# Designing a nanobody against the ABM domain-containing protein of Candidatus Heimdallarchaeota archaeon LC_3

The target site poses a mixed chemical problem. A helix offers greasy side chains next to a lysine, and a neighbouring strand and loop offer polar backbone groups beside more greasy surface. A binder must bury the first kind of surface without leaving the second kind unsatisfied. The binder here is a nanobody, and its contacts come mainly from two of its loops, CDR1 and CDR3. All structures and outcomes below are computed predictions; none of the binding has been measured.

Target sequence: MVHITISYSVEDYDKWNSTFNFHSETRKKAGCLSATVYVNPDDRNSLNILFEWDSKENFNKFLSNPELKEGMAKSGLTSQPTIKFWDLHKE

Starting nanobody sequence: QVKLEESGGGLVQAGGSLRLSCAASERIFRILDMAWFRQAPGAEREFVAVIRARDGSTYYADSVKGRFTISRDNAKVTVYLQMNNLKREDTAVYFCAVTLFSLDYENVDLVNYWGQGTQVTVSS

This is the structural model for those sequences.
Amino acid sequence: MVHITISYSVEDYDKWNSTFNFHSETRKKAGCLSATVYVNPDDRNSLNILFEWDSKENFNKFLSNPELKEGMAKSGLTSQPTIKFWDLHKE
Amino acid sequence: QVKLEESGGGLVQAGGSLRLSCAASERIFRILDMAWFRQAPGAEREFVAVIRARDGSTYYADSVKGRFTISRDNAKVTVYLQMNNLKREDTAVYFCAVTLFSLDYENVDLVNYWGQGTQVTVSS
Repeated sequence: MVHITISYSVEDYDKWNSTFNFHSETRKKAGCLSATVYVNPDDRNSLNILFEWDSKENFNKFLSNPELKEGMAKSGLTSQPTIKFWDLHKE
Repeated sequence: QVKLEESGGGLVQAGGSLRLSCAASERIFRILDMAWFRQAPGAEREFVAVIRARDGSTYYADSVKGRFTISRDNAKVTVYLQMNNLKREDTAVYFCAVTLFSLDYENVDLVNYWGQGTQVTVSS
């Protein structure tokens, strides 16, 4: 299991959110275990999405997926998404 | 529907110069990093250069550093590759490439969009 954040901005949050939720089963079939959407409190078109994926390999395959290309064209993207990988901090 | 169209390839003598262009069909590419890869006959496609959309920073493969310059014109949604002091080993098909995410561009498997390619042939 890997923890990932993806940060970017969009033209219209409500349009983006509808498309994002519509594709939730496609992400699950690809290996997405959970998705939590955060917005910037000063600009809700600025997004940070916390994902859990079953593996880095499946996440990387998803990034290459033709359906992702189509979803990006429909999302109204205004900045290039930035991806970061995280480990869960243990206490 | 996304299309990348390369141009400017051709036959050139060693020591010569060429300028490649890649025009993107969609305005979304104005916010995405753009890169050049190349593929010699019988070889794997390899990274050449990238220019970042966010800050315009550039990165080059060691084999072309100092000889090639990548640049972009965001108004035309076009990326260029100025190739100087060309060598026979630069002979390849050159591909324009775009990734949707800002990742390690040396990994060819992470490229989301490819152009059709333009042939560059360097003769002695």

Numbering is sequential along each chain shown. On the target, the helix presents Asn60, Leu63, Lys69 and Met72, while the strand and loop present Ile6 and Gln80 to Ile83. In the starting design, Phe101 of CDR3 sits among Ile6, Leu63, Leu68, Pro81 and Ile83, and Ser102 pairs backbone to backbone with Pro81. Each candidate below changes the current lead, meaning the best design so far.

## Leu100→Thr + Ser102→Leu

This CDR3 candidate is less likely to bind, by the model, and the starting design remains the lead. Binder Leu100 packs against target Lys69 and Met72, while Ser102 touches Gln80 and pairs with Pro81. With both edits, neither residue has a reliably modelled placement. The pair trades a greasy side chain for a polar one by the helix and does the reverse by the strand, which probably suits neither place, though the two effects cannot be separated.

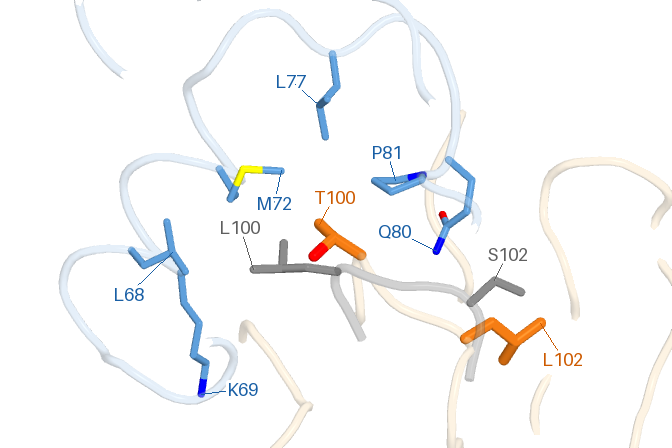
Close-up of Leu100→Thr and Ser102→Leu near target Lys69, Met72, Gln80 and Pro81, with the old side chains gray, the new ones orange and the target's residues blue. Throughout, dashed lines are the polar contacts of just the one model drawn; the text follows the consensus of the predictions, so the two can differ.

## Phe101→Leu

The predicted effect of this CDR3 edit is neutral, and the lead does not change. Leu101 still packs on target Leu63, Pro81 and Ile83, but loses Ile6 and Leu68. Elsewhere, binder Glu26 gains a salt bridge with Lys69. A smaller greasy side chain plausibly keeps enough of the burial here for the result to hold level.

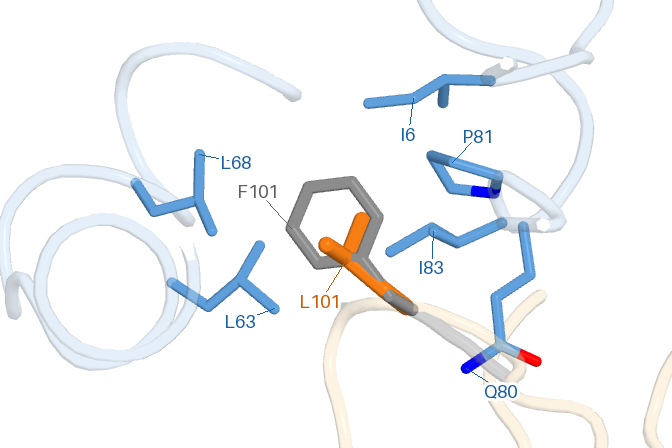
Close-up of Phe101→Leu near target Ile6, Leu63, Leu68, Pro81 and Ile83.

## Leu32→His + Leu110→Tyr

The modelled interface improves with this pair, one edit in CDR1 and one in CDR3, and the candidate becomes the current lead. Leu32 merely packs on target Gln80, whereas His32 hydrogen-bonds to it. Tyr110 keeps the packing on Asn60 that Leu110 had. Binder Asp33, Thr99 and Phe101 also gain hydrogen bonds to Gln80, while Ile31 loses Leu77. A polar partner for a polar glutamine is a likely part of the gain, but the share owed to each edit is unknown.

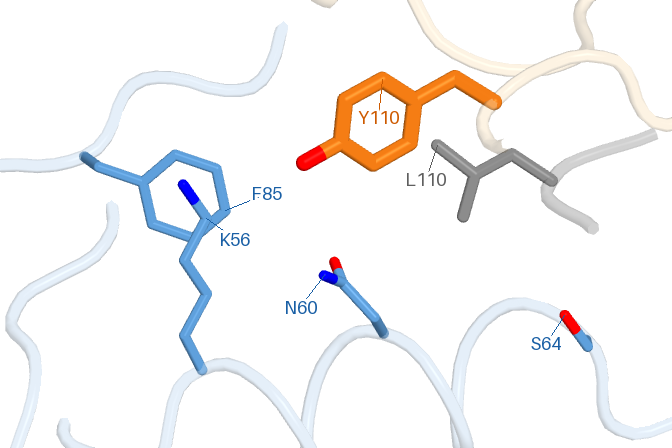
Close-up of Leu110→Tyr near target Lys56, Asn60, Ser64 and Phe85.

## Asp33→Asn

This CDR1 edit is predicted to be deleterious, so the lead stays. Asp33 contacts target Gln80 through both its backbone and its side chain. Asn33 keeps the side-chain hydrogen bond and the packing but loses the backbone one, and Phe101 loses its backbone bond to Gln80 as well. The two side chains are almost the same size, so the missing negative charge may matter. New packing on Lys69 by three other binder residues does not make up the difference.

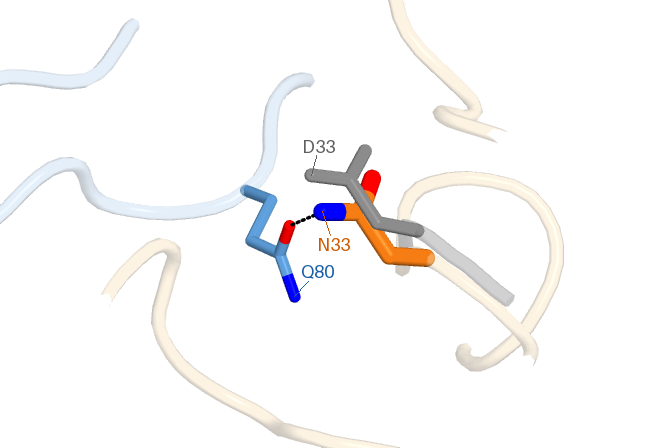
Close-up of Asp33→Asn near target Gln80.

## Phe101→Asn

The predicted effect is strongly negative, and the candidate is set aside. In the current lead, Phe101 packs on target Leu63, Met72, Pro81 and Ile83, and its backbone bonds to Gln80. The model cannot place Asn101 with confidence. A small polar side chain is presumably a poor filling for such a greasy pocket.

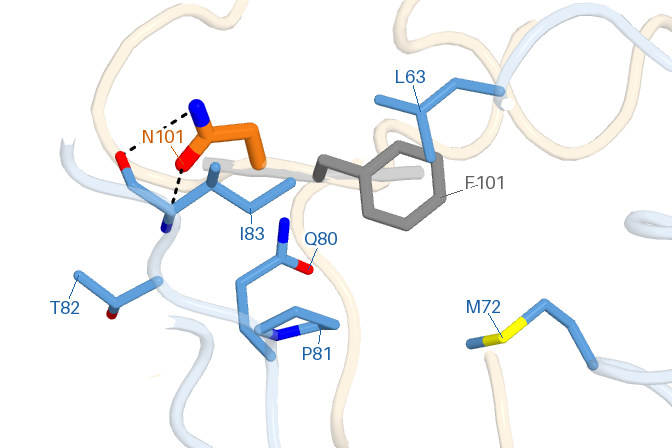
Close-up of Phe101→Asn near target Leu63, Met72, Gln80, Pro81 and Ile83.

## Ser102→Pro

By the model, this candidate is less likely to bind, and the lead is kept. Ser102 pairs through its backbone with target Pro81 and Ile83, hydrogen-bonds to Gln80 and packs on Thr82. No dependable placement is found for Pro102. Proline lacks the backbone N–H that other residues can donate, which probably makes it a bad fit where backbone pairing counts.

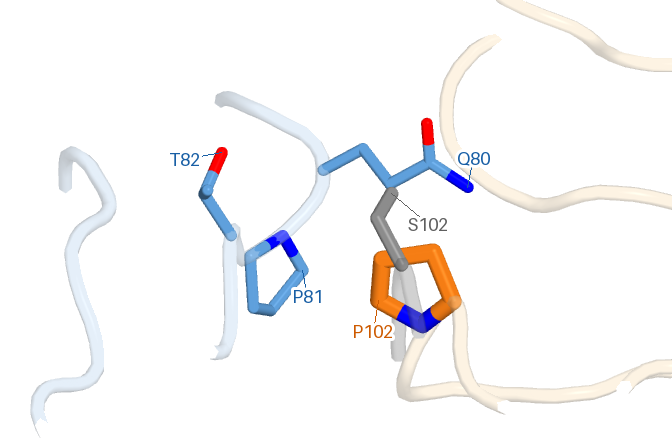
Close-up of Ser102→Pro near target Gln80, Pro81 and Thr82.

## Ile31→Phe + Phe101→Val

This pair, in CDR1 and CDR3, is predicted to be highly deleterious, and the lead stands. Ile31 packs on target Ser79, and Phe101 fills the space among Leu63, Met72, Pro81 and Ile83. Both new residues are left without a trustworthy pose. Valine is greasy but much smaller than phenylalanine, so lost burial is a reasonable suspect; the part played by Phe31 remains open.

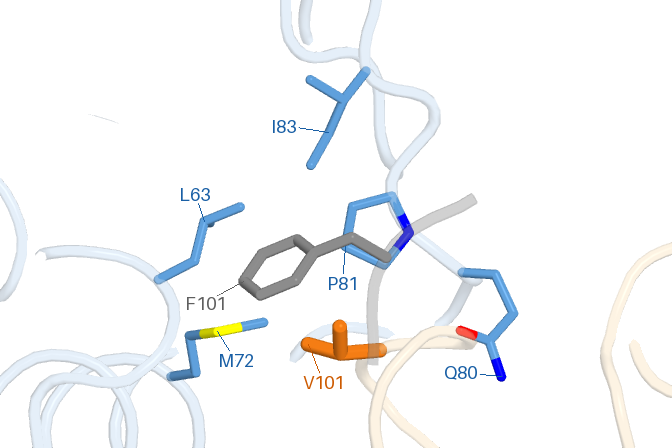
Close-up of Phe101→Val near target Leu63, Met72, Gln80, Pro81 and Ile83.

## Asn112→Phe

The predicted effect of this CDR3 edit is positive, and the candidate becomes the current lead. Asn112 makes only marginal contact with target Leu63 and Lys69, while Phe112 packs on Lys69 and Met72. Arg27 gains a hydrogen bond to the backbone of Leu77, and Phe101 now reaches Ile6. In exchange, Asp33 loses its hydrogen bonds to Gln80. The larger, greasy ring probably covers the helix better than the small polar side chain did.

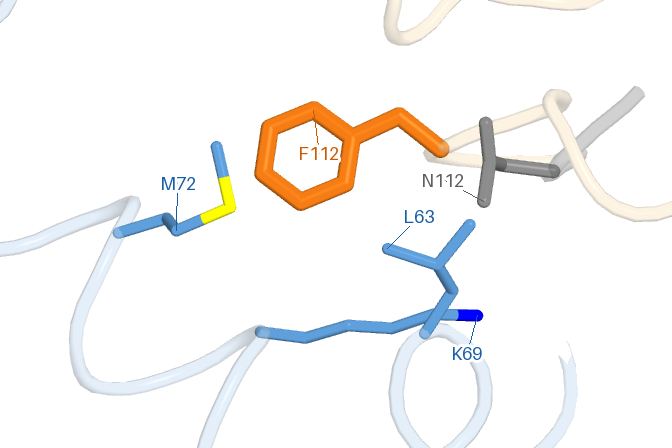
Close-up of Asn112→Phe near target Leu63, Lys69 and Met72.

## Leu100→Tyr + Phe101→Met

The modelled interface deteriorates sharply with these neighbouring CDR3 edits, so the lead is unchanged. Leu100 packs on target Met72, and Phe101 on Ile6, Leu63, Pro81 and Ile83. Neither replacement is placed with confidence. Tyrosine is bulkier than leucine and methionine lacks an aromatic ring, so either swap could upset the packing, and the pair does not show which one does.

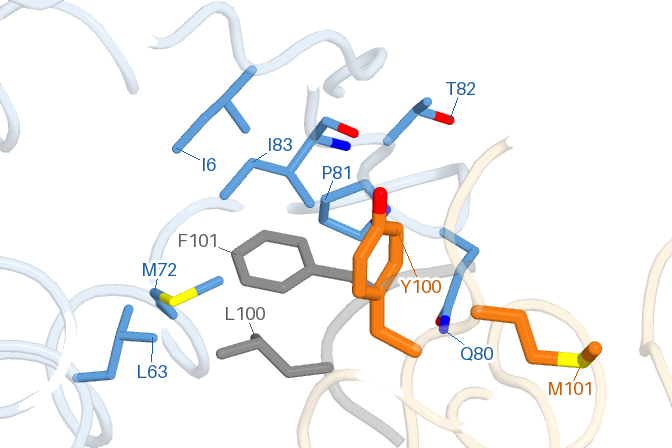
Close-up of Leu100→Tyr and Phe101→Met, laid onto the earlier design's pose, near target Ile6, Leu63, Met72, Pro81 and Ile83.

## Arg27→Thr + Phe101→Thr

This pair is predicted to be deleterious, and the lead carries on. Thr27 loses the hydrogen bond that Arg27 makes to the backbone of target Leu77. Thr101 keeps the backbone bond to Gln80 and adds side-chain bonds to the backbone of Pro81 and Ile83, yet it packs only on Ile83. The extra polar contacts seem not to repay the lost greasy burial, although the change at Arg27 may contribute.

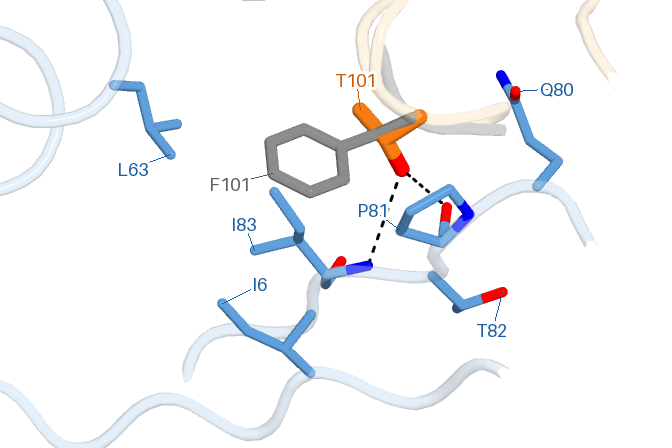
Close-up of Phe101→Thr near target Ile6, Leu63, Gln80, Pro81 and Ile83.

## Leu103→Asp

This CDR3 edit is predicted to be beneficial, and the candidate becomes the current lead. Leu103 packs on target Ile83. Asp103 keeps that packing and adds a side-chain hydrogen bond to the backbone of Ile83, while Leu100 gains contact with Leu63. The likely advantage is that a polar side chain can satisfy a polar backbone, which leucine cannot.

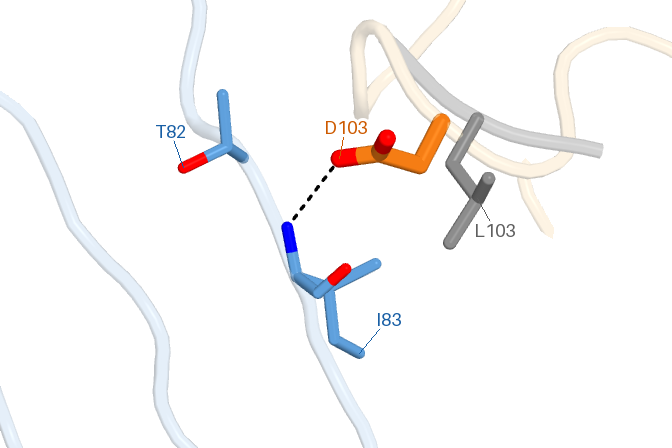
Close-up of Leu103→Asp near target Thr82 and Ile83.

## Ile31→Thr

The candidate is less likely to bind, by the model, and does not replace the lead. Ile31 packs on target Thr78 and Ser79, but Thr31 only grazes them and Gln80. His32 also exchanges its hydrogen bond to Gln80 for simple packing. Threonine's smaller greasy surface may explain the weaker contact.

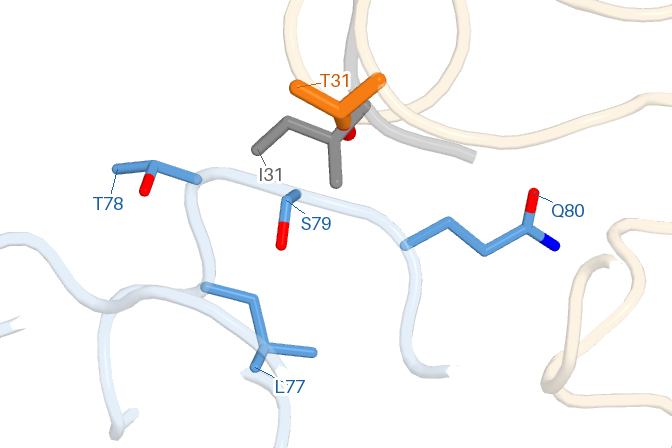
Close-up of Ile31→Thr near target Leu77, Thr78, Ser79 and Gln80.

## Ile31→Leu + Tyr110→Asp

The predicted effect of this pair is strongly negative, and the lead remains. Ile31 packs on target Thr78 and Ser79; Tyr110 packs on Asn60 and Leu63 and hydrogen-bonds to Asn60. The model gives no firm position for either new residue. Aspartate has no ring to cover Leu63, a plausible cost, but the edits are not tested apart.

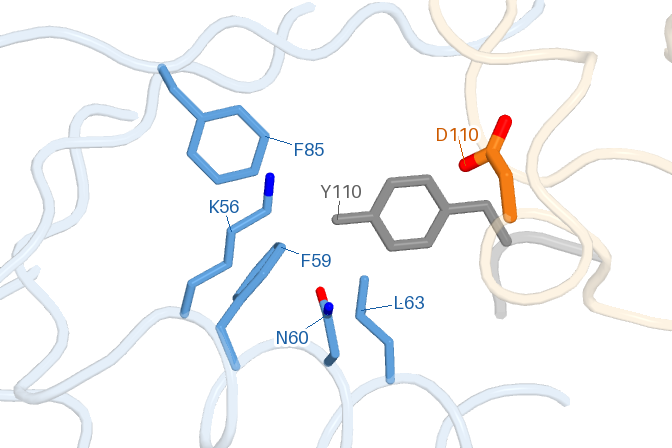
Close-up of Tyr110→Asp, laid onto the earlier design's pose, near target Asn60 and Leu63.

## Tyr113→Asp

This edit at the end of CDR3 is predicted to be deleterious, and the lead is retained. Tyr113 has only slight contact with target Lys69 and Ala73, whereas Asp113 forms a salt bridge with Lys69. On contacts alone this looks like a gain, so they do not explain the result.

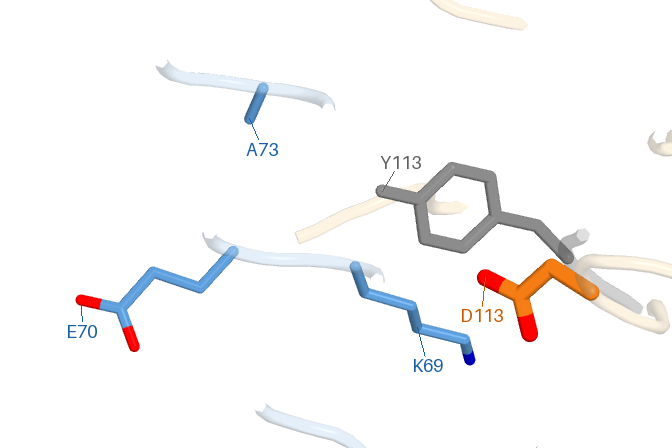
Close-up of Tyr113→Asp near target Lys69, Glu70 and Ala73.

## Val111→Glu

The modelled interface becomes much worse with this CDR3 edit, and the lead holds. The backbone of Val111 hydrogen-bonds to target Lys69. Glu111 loses that bond and scarcely meets the lysine, despite its opposite charge. The lost bond may contribute, but it seems a small cause for so large a drop.

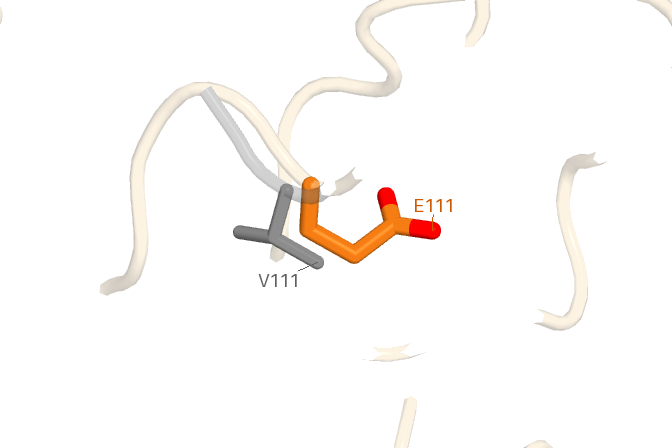
Close-up of Val111→Glu, with no target residue close enough to be drawn.

## Arg27→Gly

The predicted effect of this CDR1 edit is neutral, and the lead is not replaced. Arg27 forms a salt bridge with target Glu11 and a hydrogen bond to the backbone of Leu77. Gly27, with no side chain, has no lasting contact. These interactions appear to add little in the model, perhaps because they lie on exposed surface.

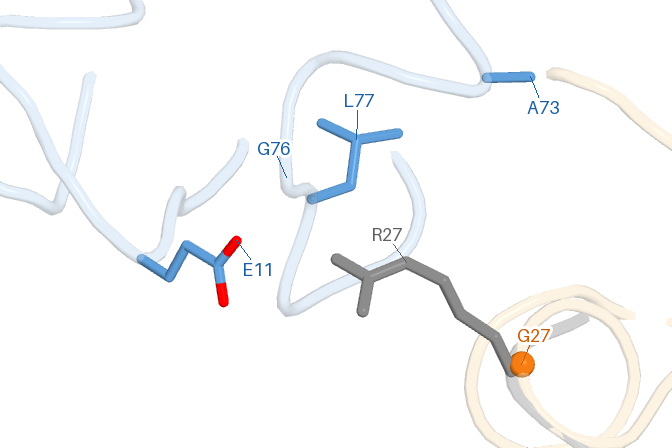
Close-up of Arg27→Gly near target Glu11, Ala73, Gly76 and Leu77.

## Phe101→Leu, on the current lead

Here the same edit that was neutral on the starting design is predicted to be highly deleterious, and the lead stays. Leu101 pairs by backbone with target Pro81 and Ile83 but loses Phe101's packing on Ile6, Leu63, Pro81 and Ile83. Leu100 also loses Met72, and Asp103 its bond to Ile83. The surrounding edits seem to have made the interface more dependent on the phenylalanine ring.

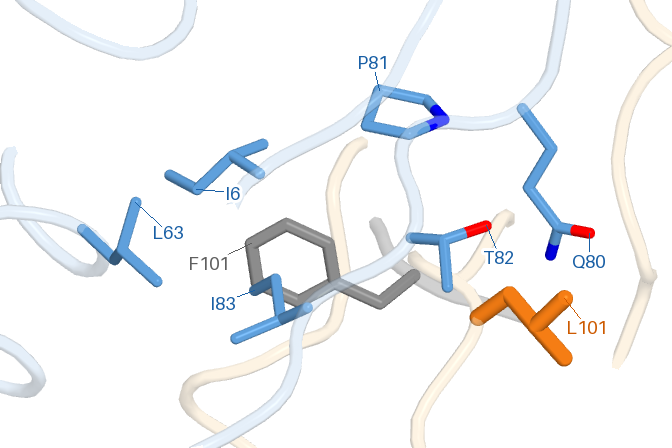
Close-up of Phe101→Leu near target Ile6, Leu63, Gln80, Pro81 and Ile83.

## The final design

The best design overall carries Leu32→His, Leu103→Asp, Leu110→Tyr and Asn112→Phe. It is predicted to be far better than the starting design, with moderate confidence in its modelled interface.

Final nanobody sequence: QVKLEESGGGLVQAGGSLRLSCAASERIFRIHDMAWFRQAPGAEREFVAVIRARDGSTYYADSVKGRFTISRDNAKVTVYLQMNNLKREDTAVYFCAVTLFSDDYENVDYVFYWGQGTQVTVSS

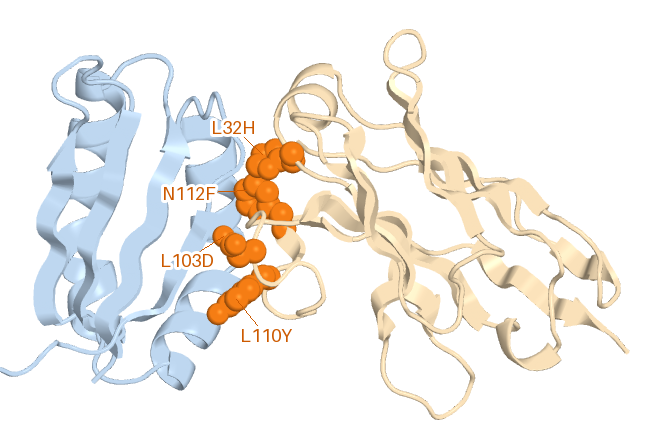
The whole final complex, with the target pale blue, the binder pale orange and the side chains that differ from the start shown as orange spheres.

## What this target wants from a binder

The predictions favor a large aromatic residue at position 101, buried among target Ile6, Leu63, Pro81 and Ile83. Asparagine fails there alone, and valine, methionine and threonine fail in pairs; leucine is tolerated only in the starting design. Phenylalanine at 112 adds cover over Lys69 and Met72. Tyrosine at 110 suits Asn60 and Leu63, although its evidence comes only from paired edits.

Along the strand and loop, polar groups need partners. Aspartate at 103 answers the backbone of Ile83, aspartate at 33 is preferred to asparagine beside Gln80, and histidine at 32 probably helps there too. Serine at 102 is best left alone, since proline does worse and leucine does worse in a pair. Isoleucine at 31 is preferred to threonine, and leucine at 100 is the safer choice, though its replacements were tried only in pairs.

What to avoid is polarity or lost bulk in the greasy pocket, and acids placed near Lys69 merely to match its charge: neither Glu111 nor Asp113 helps. Arg27 appears dispensable, as glycine there changes little.